Fitting a nanobody to an acidic patch on IFT140

How does a binder grip a surface whose charged groups are already well served by water? This site sets acidic loop residues beside methionines and small polar side chains, and any carboxylate that gets covered needs a new partner to make up for the water it loses. The target is the IFT140 second beta-propeller domain-containing protein from Gongylonema pulchrum, and the binder is a 113-residue nanobody. Every structure and outcome here is a computed prediction, untested by experiment.

Target sequence: MQVAVVQCGLKKVSLINLRSAEQQQVIQLPITLKGLNVGEKYIAFWDEHQVALYEIVSATTASLQMQPATSFACSVSCAAVYQQGVCCIEADKLNFRTFQGTVKQTISMPEMEGDPMMLDINGSWMCVTNSNGFIRIYDLSAR

Starting nanobody: DVQLVESGGGLVQPGGSLRLSCAASESIVSRFRMAWYRQGPGEQRELVAVIRSDGSTRYADSVKGRFTISRDNAKNMVYLLMSNLRPEDTAVYYCNRIRGPPWGQGTQVTVSS

Here is the predicted structure of the unmutated complex.
């Protein structure tokens, strides 16, 4: 995909063409956006109290069509969409959730490694960075 | 960003007691594990006590049985009750949510006869 979804206001995101750097579309959201993560079938948006999943209906370099799918109450600092659900950093814990928001697994980081801060997903693998300079790698295929 | 401010340090005789306080600028004490660290002169900062979000605690061997970590979630406060103090407990004490830097100014505890 040669487009990016970028926050451009409190309740707005832009579709940016990566070749031209031109704004192709502005999309208004019903929440005060704190962050977002684009998966294959879903985009996760979150505010202070919820994660909202939008199904991607179509995506081109000129337009993004999406529709609300599910939301669940959750206060995340970072989230990432993967094939089987959403991985969420909630305070000092890492939660693997279904797309409906049900917690499947909770992982606590060792105290010496600090708190989880960032997630990055490539294929079935996720990297988690912990605040004291440690990194953990997770296989998402079983989660 | 959350600020953590330590207080309650002072000069105390060996065998004495002291209660340290940590004030958080936001409502985080109930959601994050919280800790006390200390750093003596010329020493590395060491973890002293942890209170986890579920209320469970853990202590360094050097203070186990003498120090008690506790919290007041409504006031966003974390405490360290130090009893039976020894000269080797002399240090600057820091409150942190186990996130690491940045560190506050800390509060000095000096145990001296």
């Amino acid at each position: 995909m040669q487009v990016a979804v970028v926050q451009c206001g409190l309740k707005k995101v832009s579709l940016i063409n990566l070749r031209s750097a031109e704004q192709q579309q502005v999309i208004q959201l019903p929440i005060t956006l704190k962050g977002l993560n684009v998966g294959e079938k879903y985009i996760a948006f979150w505010d202070e109290h919820q994660v909202a999943l939008y199904e991607i209906v179509s995506a081109t370099t000129a337009s993004l069509q999406m529709q609300p799918a599910t939301s669940f109450a959750c206060s995340v600092s970072c989230a990432a969409v993967y094939q089987q659900g959403v991985c969420c950093i909630e305070a000092d814990k890492l939660n693997f959730r279904t797309f409906q928001g049900t917690v499947k697994q909770t992982i606590s980081m060792p105290e010496m490694e600090g708190d989880p801060m960032m997630l990055d997903i490539n294929g079935s693998w996720m990297c988690v960075t912990n605040s004291n300079g440690f990194i953990r790698i997770y296989d998402l295929s079983a989660r | 960003d959350v600020q953590l401010v330590e207080s309650g340090g002072g000069l105390v005789q060996p065998g004495g007691s002291l209660r340290l306080s940590c004030a958080a600028s936001e409502s985080i004490v109930s959601r994050f594990r919280m800790a006390w660290y200390r750093q003596g002169p010329g020493e590395q900062r060491e973890l002293v006590a942890v209170i986890r979000s579920d209320g469970s605690t853990r202590y360094a061997d050097s203070v186990k049985g003498r120090f008690t970590i506790s919290r007041d979630n409504a006031k966003n406060m974390v405490y360290l009750l130090m009893s039976n103090l020894r000269p080797e407990d002399t240090a600057v004490y820091y409150c942190n949510r186990i996130r690491g830097p940045p560190w506050g100014q800390g509060t000095q505890v000096t145990v001296s006869s």

Residues are numbered sequentially along each chain, without an antibody numbering scheme. In the starting model, the nanobody's CDR1 loop lies against target A91, D92 and D115, its CDR2 reaches K93 and E111, and its CDR3 meets E111 and S131. Each design applies swaps to the running best, initially the starting nanobody, and is compared with it.

1. Problem: What happens with R33W in CDR1 and R97Q in CDR3? Solution: The pair is predicted to impair binding severely. Binder R33 starts with salt bridges to target D92 and D115, packing against D92 and E111, and hydrogen bonds to the backbone of M109 and G114. Binder R97 only grazes target D115. The variant has no reliable placement on the target. Removing two positive charges beside an acidic patch is a plausible cause, though their effects cannot be separated here.

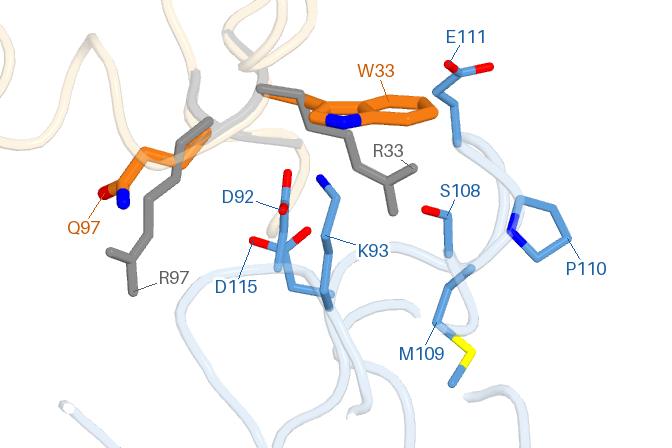
R33W and R97Q laid onto the earlier pose near target D92, E111 and D115, with old side chains gray, new ones orange and target residues blue. These views use one predicted model apiece and draw its polar contacts as dashes; a bond that most other predictions lack is treated as absent in the text.

2. Problem: How does F32K, in CDR1, fare? Solution: It is computed to be highly unfavorable. Binder F32 rests against target A91, and with lysine there the model finds no convincing pose. Positive charge might seem suited to an acidic site, but this position probably needs the ring's nonpolar surface.

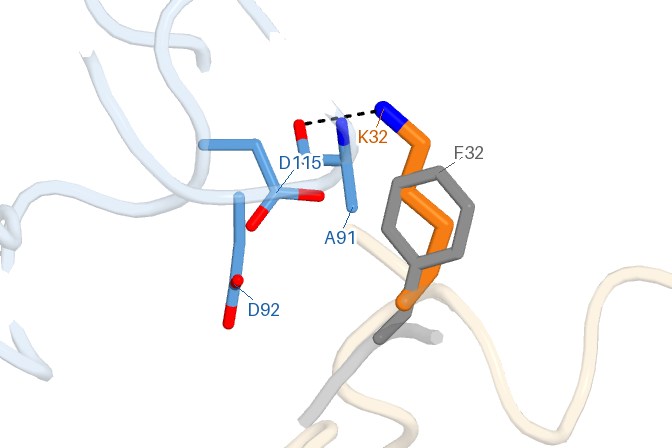
F32K with target A91, D92 and D115.

3. Problem: What does R33K do on its own? Solution: The swap is predicted to be very damaging. Lysine keeps the charge, yet no dependable complex emerges. Arginine's flat guanidinium group can donate hydrogen bonds in several directions, reaching target carboxylates and backbone at once. Lysine's single amino group presumably cannot span that network.

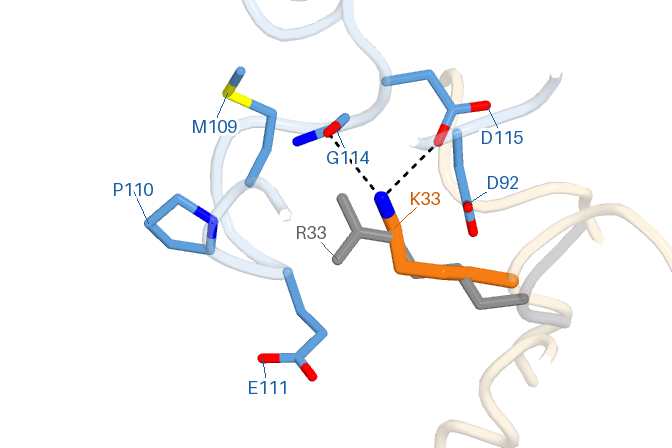
R33K with target D92, M109, G114 and D115.

4. Problem: And R33Y, at the same position? Solution: Predicted binding is again greatly impaired, and the pose is uncertain. Tyrosine offers a flat face and a hydroxyl, but cannot form salt bridges with target D92 and D115. The position appears to need both arginine's charge and its array of donors.

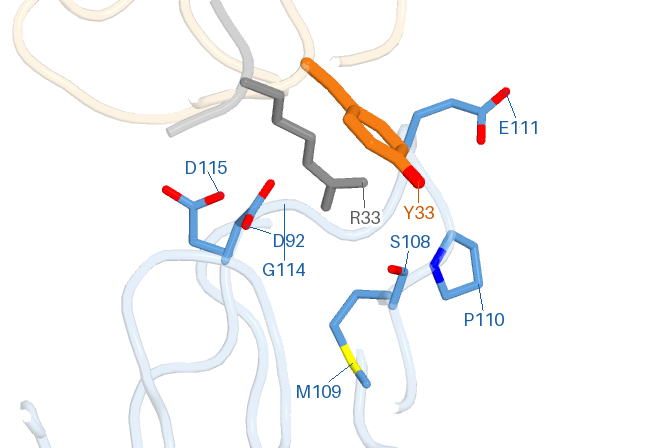
R33Y with target D92, E111 and D115.

5. Problem: What comes of combining R33K with R58G in CDR2? Solution: This design is computed to be strongly unfavorable. Glycine removes binder R58's salt bridge to target E111, and the nanobody has no settled position. Since R33K alone has a similar effect, we learn little about R58 itself.

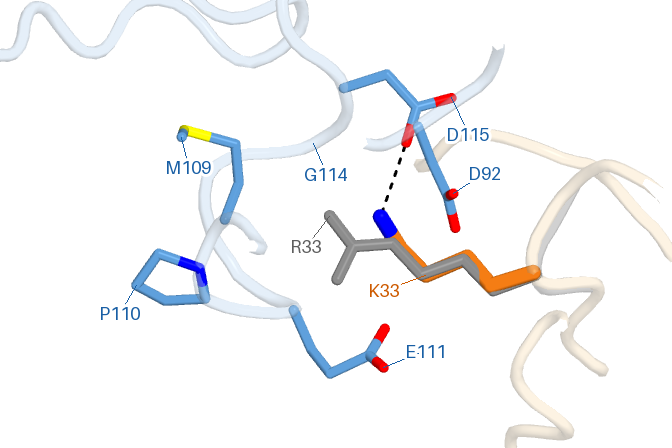
R33K, from the pair with R58G, near target D92, E111 and D115.

6. Problem: What about R33K together with R99K in CDR3? Solution: A large loss of binding is predicted. Binder R99 hydrogen-bonds to target S131 through its backbone, which lysine could in principle also do, but the variant gives no trustworthy pose to inspect. R33K may account for the whole result. The starting nanobody remains the running best.

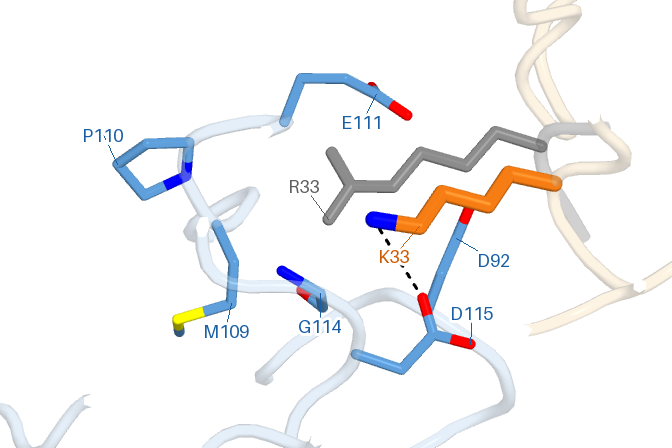
R33K, from the pair with R99K, near target D92, G114 and D115.

7. Problem: How do T57A in CDR2 and R99Y in CDR3 change things? Solution: Together they are predicted to improve binding. Binder position 57 makes no lasting target contact either way. At 99, the backbone bond to target S131 gives way to tyrosine packing against M112 and N132, and an aromatic ring is a natural partner for methionine. Binder F32 gains contact with target D92, while R33 loses its salt bridge and packing there and I98 leaves target E111. The tyrosine may explain the gain, but neither swap is tested alone. Both enter the running best.

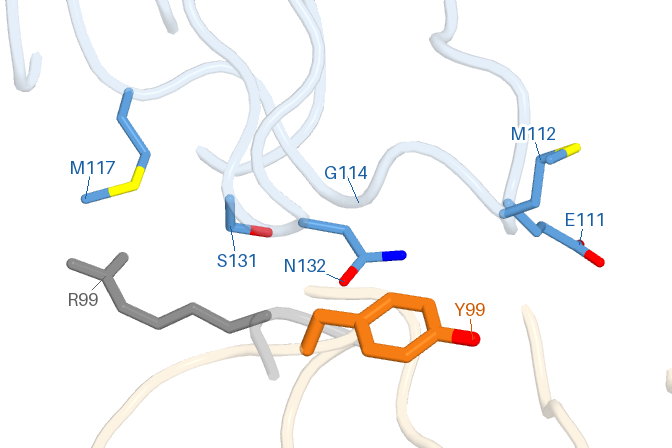
R99Y with target E111, M112, S131 and N132.

8. Problem: What is the effect of P101R in CDR3? Solution: It is predicted to be highly advantageous and is carried forward. Neither proline nor arginine holds a steady target contact, so the changes lie elsewhere. Binder R31 gains a hydrogen bond to target S77 and a backbone-to-backbone bond with D92. Binder F32 moves from target A91 and D92 onto D115, and R33 gives up its backbone bond to D92. Removing proline may free the loop, or the added charge may suit the acidic surface, but the contacts do not show how the shift arises.

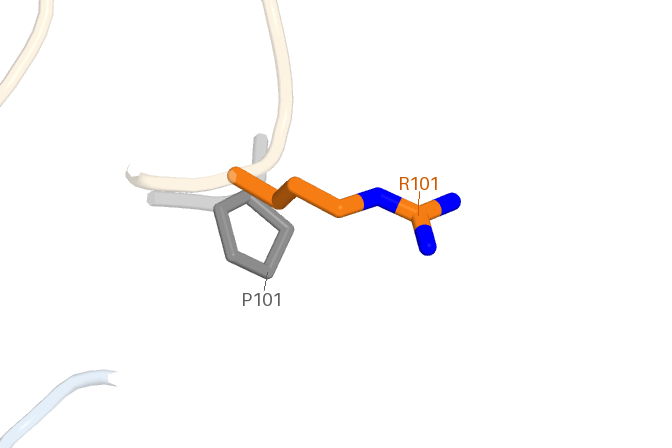
P101R, with the old binder laid onto the new pose and no target residue close enough to draw.

9. Problem: On this running best, what do R33Y and the CDR3 swap G100S do? Solution: They are computed to be very damaging. Binder R33 now packs against target D92, E111 and D115, forms a salt bridge with D115, and still bonds to the backbone of M109 and G114. Binder G100 merely brushes target N132. The variant cannot be placed with confidence, echoing the earlier R33Y result and leaving serine's share unknown.

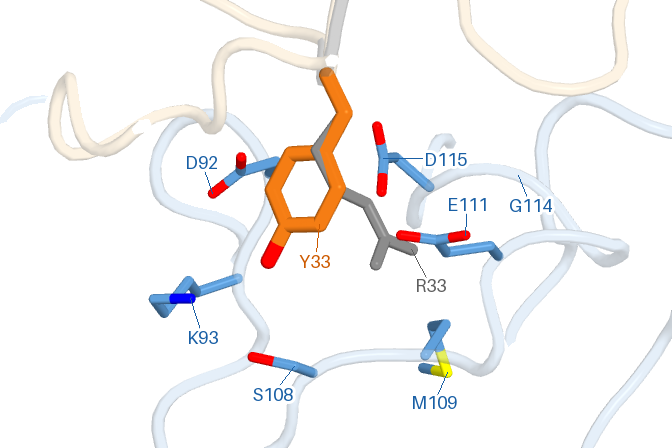
R33Y, from the pair with G100S, laid onto the earlier pose near target D92, E111 and D115.

10. Problem: Where does V50N, in CDR2, lead? Solution: It is predicted to impair binding. Binder V50 hardly reaches target E111, whereas asparagine packs against it and donates a hydrogen bond. Meanwhile, binder S53 loses its packing on target D92. The new bond may not repay that loss and the cost of stripping water from an amide, so an extra contact need not be a gain.

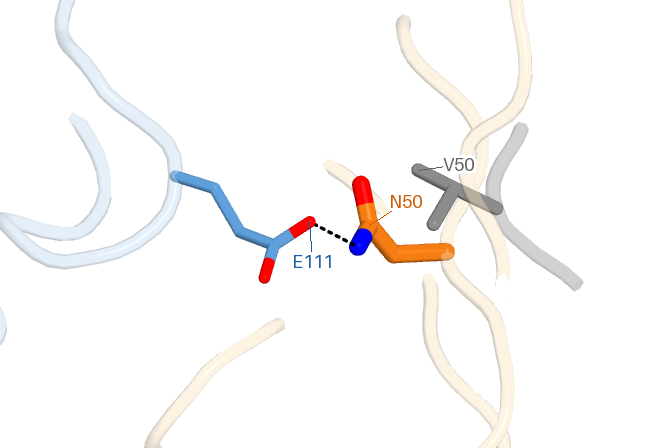
V50N with target E111.

11. Problem: What follows from R31L in CDR1? Solution: The swap is computed to be unfavorable. Binder R31's bonds to target S77 and D92 disappear, and leucine only skims A91 and D92. Binder F32 slips from target D115 and S131 back to A91 and D92, while R33 trades packing on D92 for a backbone bond. Arginine's long, polar reach to the target's S77 seems to help hold CDR1 in its newer arrangement.

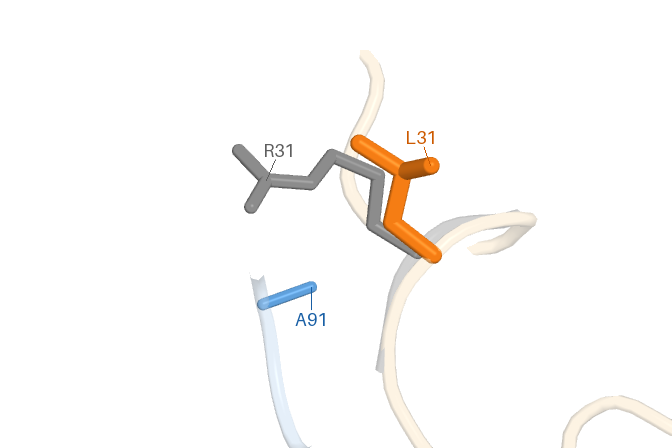
R31L near target A91, with the old binder laid onto the new pose.

12. Problem: How does F32L compare? Solution: It is predicted to be tolerated, with essentially no change in binding. Binder F32 packs against target D115, M117 and S131. Leucine keeps only D115, while binder R31 picks up packing on target A91. A sizeable nonpolar side chain appears sufficient, even without a ring. With no clear gain, the running best keeps phenylalanine.

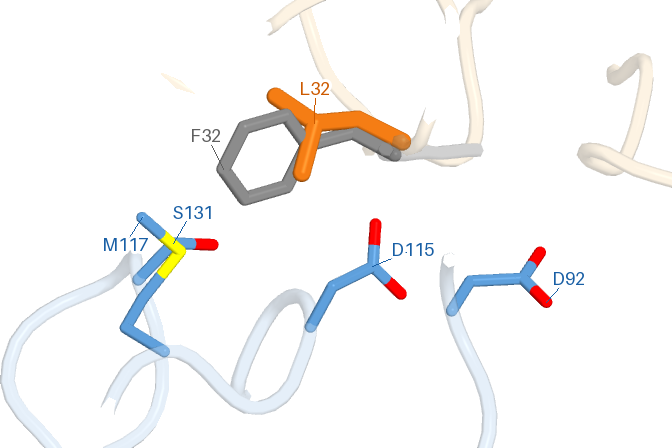
F32L with target D115, M117 and S131.

13. Problem: What do R97M and G100N do together in CDR3? Solution: Predicted binding is heavily impaired. Binder R97 lightly touches target S131 and N132, and methionine makes no steady contact. Binder N100 adds a backbone hydrogen bond to target N132, and some new packing appears nearby. In CDR1, however, R31 loses its bond to target S77, and F32 and R33 lose packing on S131 and D115, respectively. Either swap could be unsettling the neighboring loop.

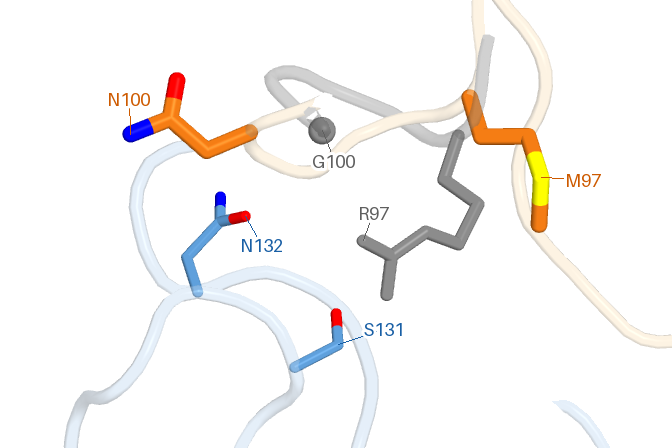
G100N and R97M with target S131 and N132.

14. Problem: What is the result of F32A with G100M? Solution: The combination is predicted to be severely damaging. Binder A32 retains only a faint touch on target D115, and M100 just grazes S131 and N132. Binder R31 loses target S77 and sits near the like-charged target K34. Binder R52 gains a salt bridge to target D92, but R33 and S53 both lose packing. Alanine is probably too small to replace the ring, although methionine may share the blame.

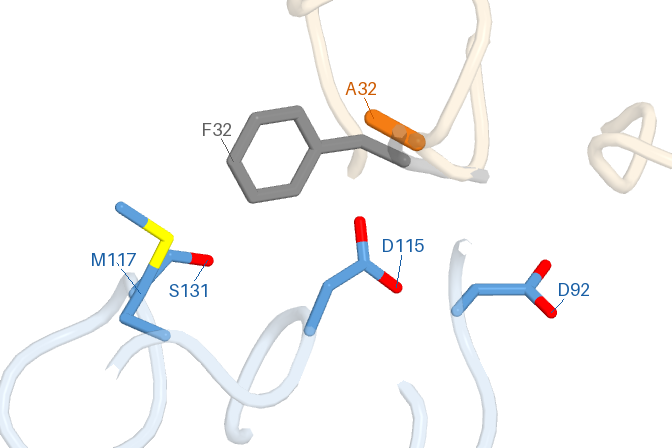
F32A, from the pair with G100M, near target D115, M117 and S131.

15. Problem: What about F32D? Solution: It is computed to be strongly unfavorable, and no reliable pose remains. Aspartate would put a negative charge beside target D115 while removing the nonpolar surface that meets M117. With lysine also faring badly earlier, binder position 32 seems to disfavor either charge.

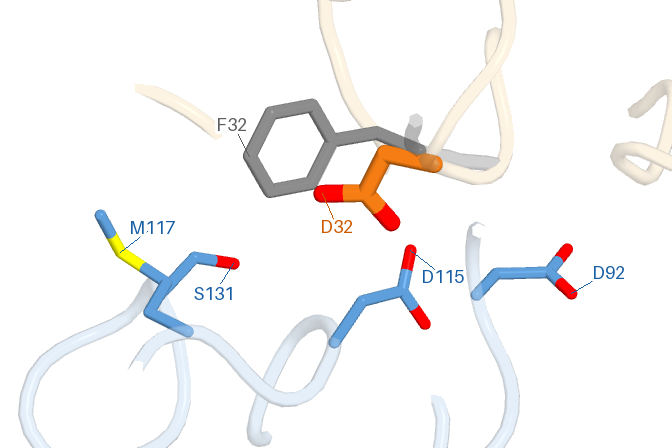
F32D laid onto the earlier pose near target D92, D115 and M117.

16. Problem: How does R97Y fare alone? Solution: It is predicted to impair binding greatly. The model no longer settles on a complex, and binder R97's slight contacts with target S131 and N132 do not explain why. Arginine may support the shape of CDR3 or attract the acidic surface from a distance, either of which would also fit the glutamine and methionine designs.

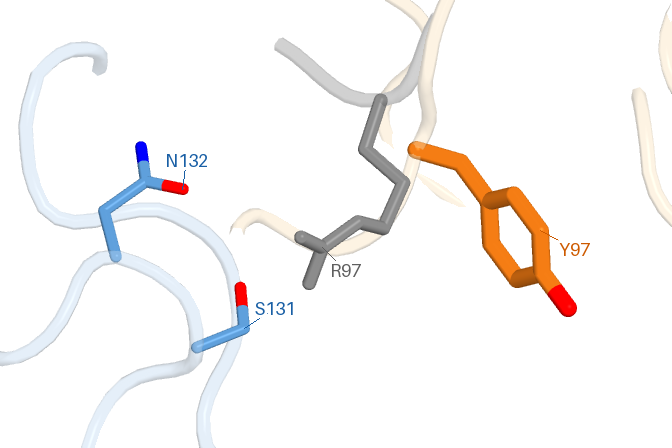
R97Y with target S131 and N132.

17. Problem: What happens with R31G? Solution: This swap is computed to be very unfavorable. Like leucine, glycine loses the bonds to target S77 and D92, and binder F32 retreats from D115 and S131 to A91. New salt bridges, from binder R33 to target D92 and binder R52 to target E111, do not compensate. Glycine's flexibility may loosen CDR1 further, which could explain why it fares worse than leucine.

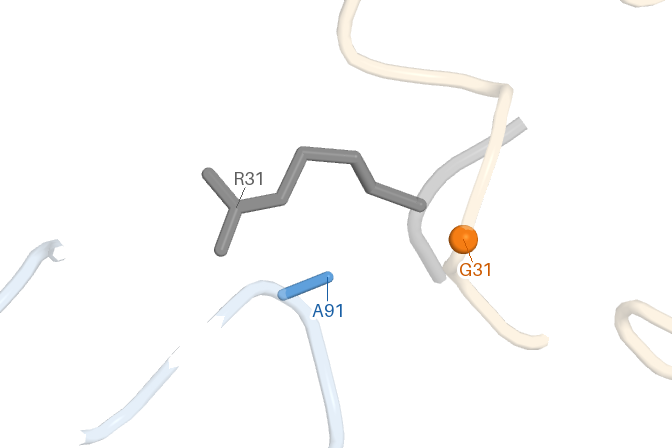
R31G near target A91, with the old binder laid onto the new pose.

The best overall is design 8, carrying T57A, R99Y and P101R. It is predicted to bind far better than the starting nanobody, with a confidently modelled interface.

Final nanobody: DVQLVESGGGLVQPGGSLRLSCAASESIVSRFRMAWYRQGPGEQRELVAVIRSDGSARYADSVKGRFTISRDNAKNMVYLLMSNLRPEDTAVYYCNRIYGRPWGQGTQVTVSS

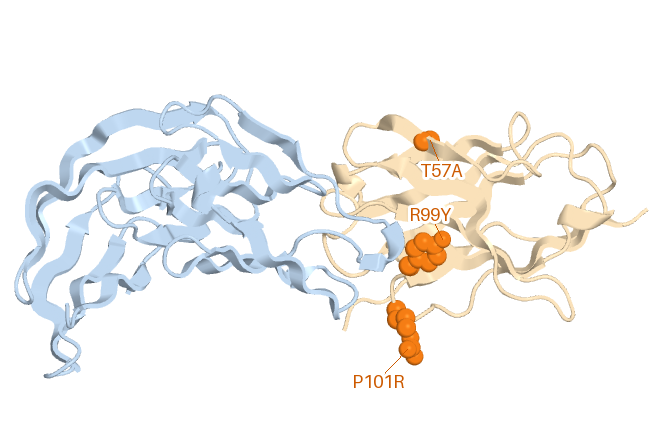
The final complex, with the target pale blue, the binder pale orange and side chains that differ from the start as orange spheres.

What does this target want? The predictions favor an interface centered on binder R33, whose arginine pairs with target D115 and bonds to the backbone of M109 and G114. Beside it, they favor arginine at 31, reaching target S77, and a large nonpolar residue at 32, either phenylalanine or leucine, against target D115. In CDR2, binder S53 hydrogen-bonds to target D92 and R58 pairs with E111, though neither is tested alone. In CDR3, binder I98 and Y99 pack against target E111, the tyrosine also covers M112, and both backbones bond to N132. Arginine is preferred at binder positions 97 and 101 despite little or no direct contact.

The predictions argue against replacing binder R33, even with lysine, and against a charge at 32, leucine or glycine at 31, and asparagine at 50. Alanine at 32 and replacements for G100 appear only in unfavorable pairs, so they call for caution. Above all, the models favor keeping CDR1's contacts intact over adding an isolated hydrogen bond or salt bridge.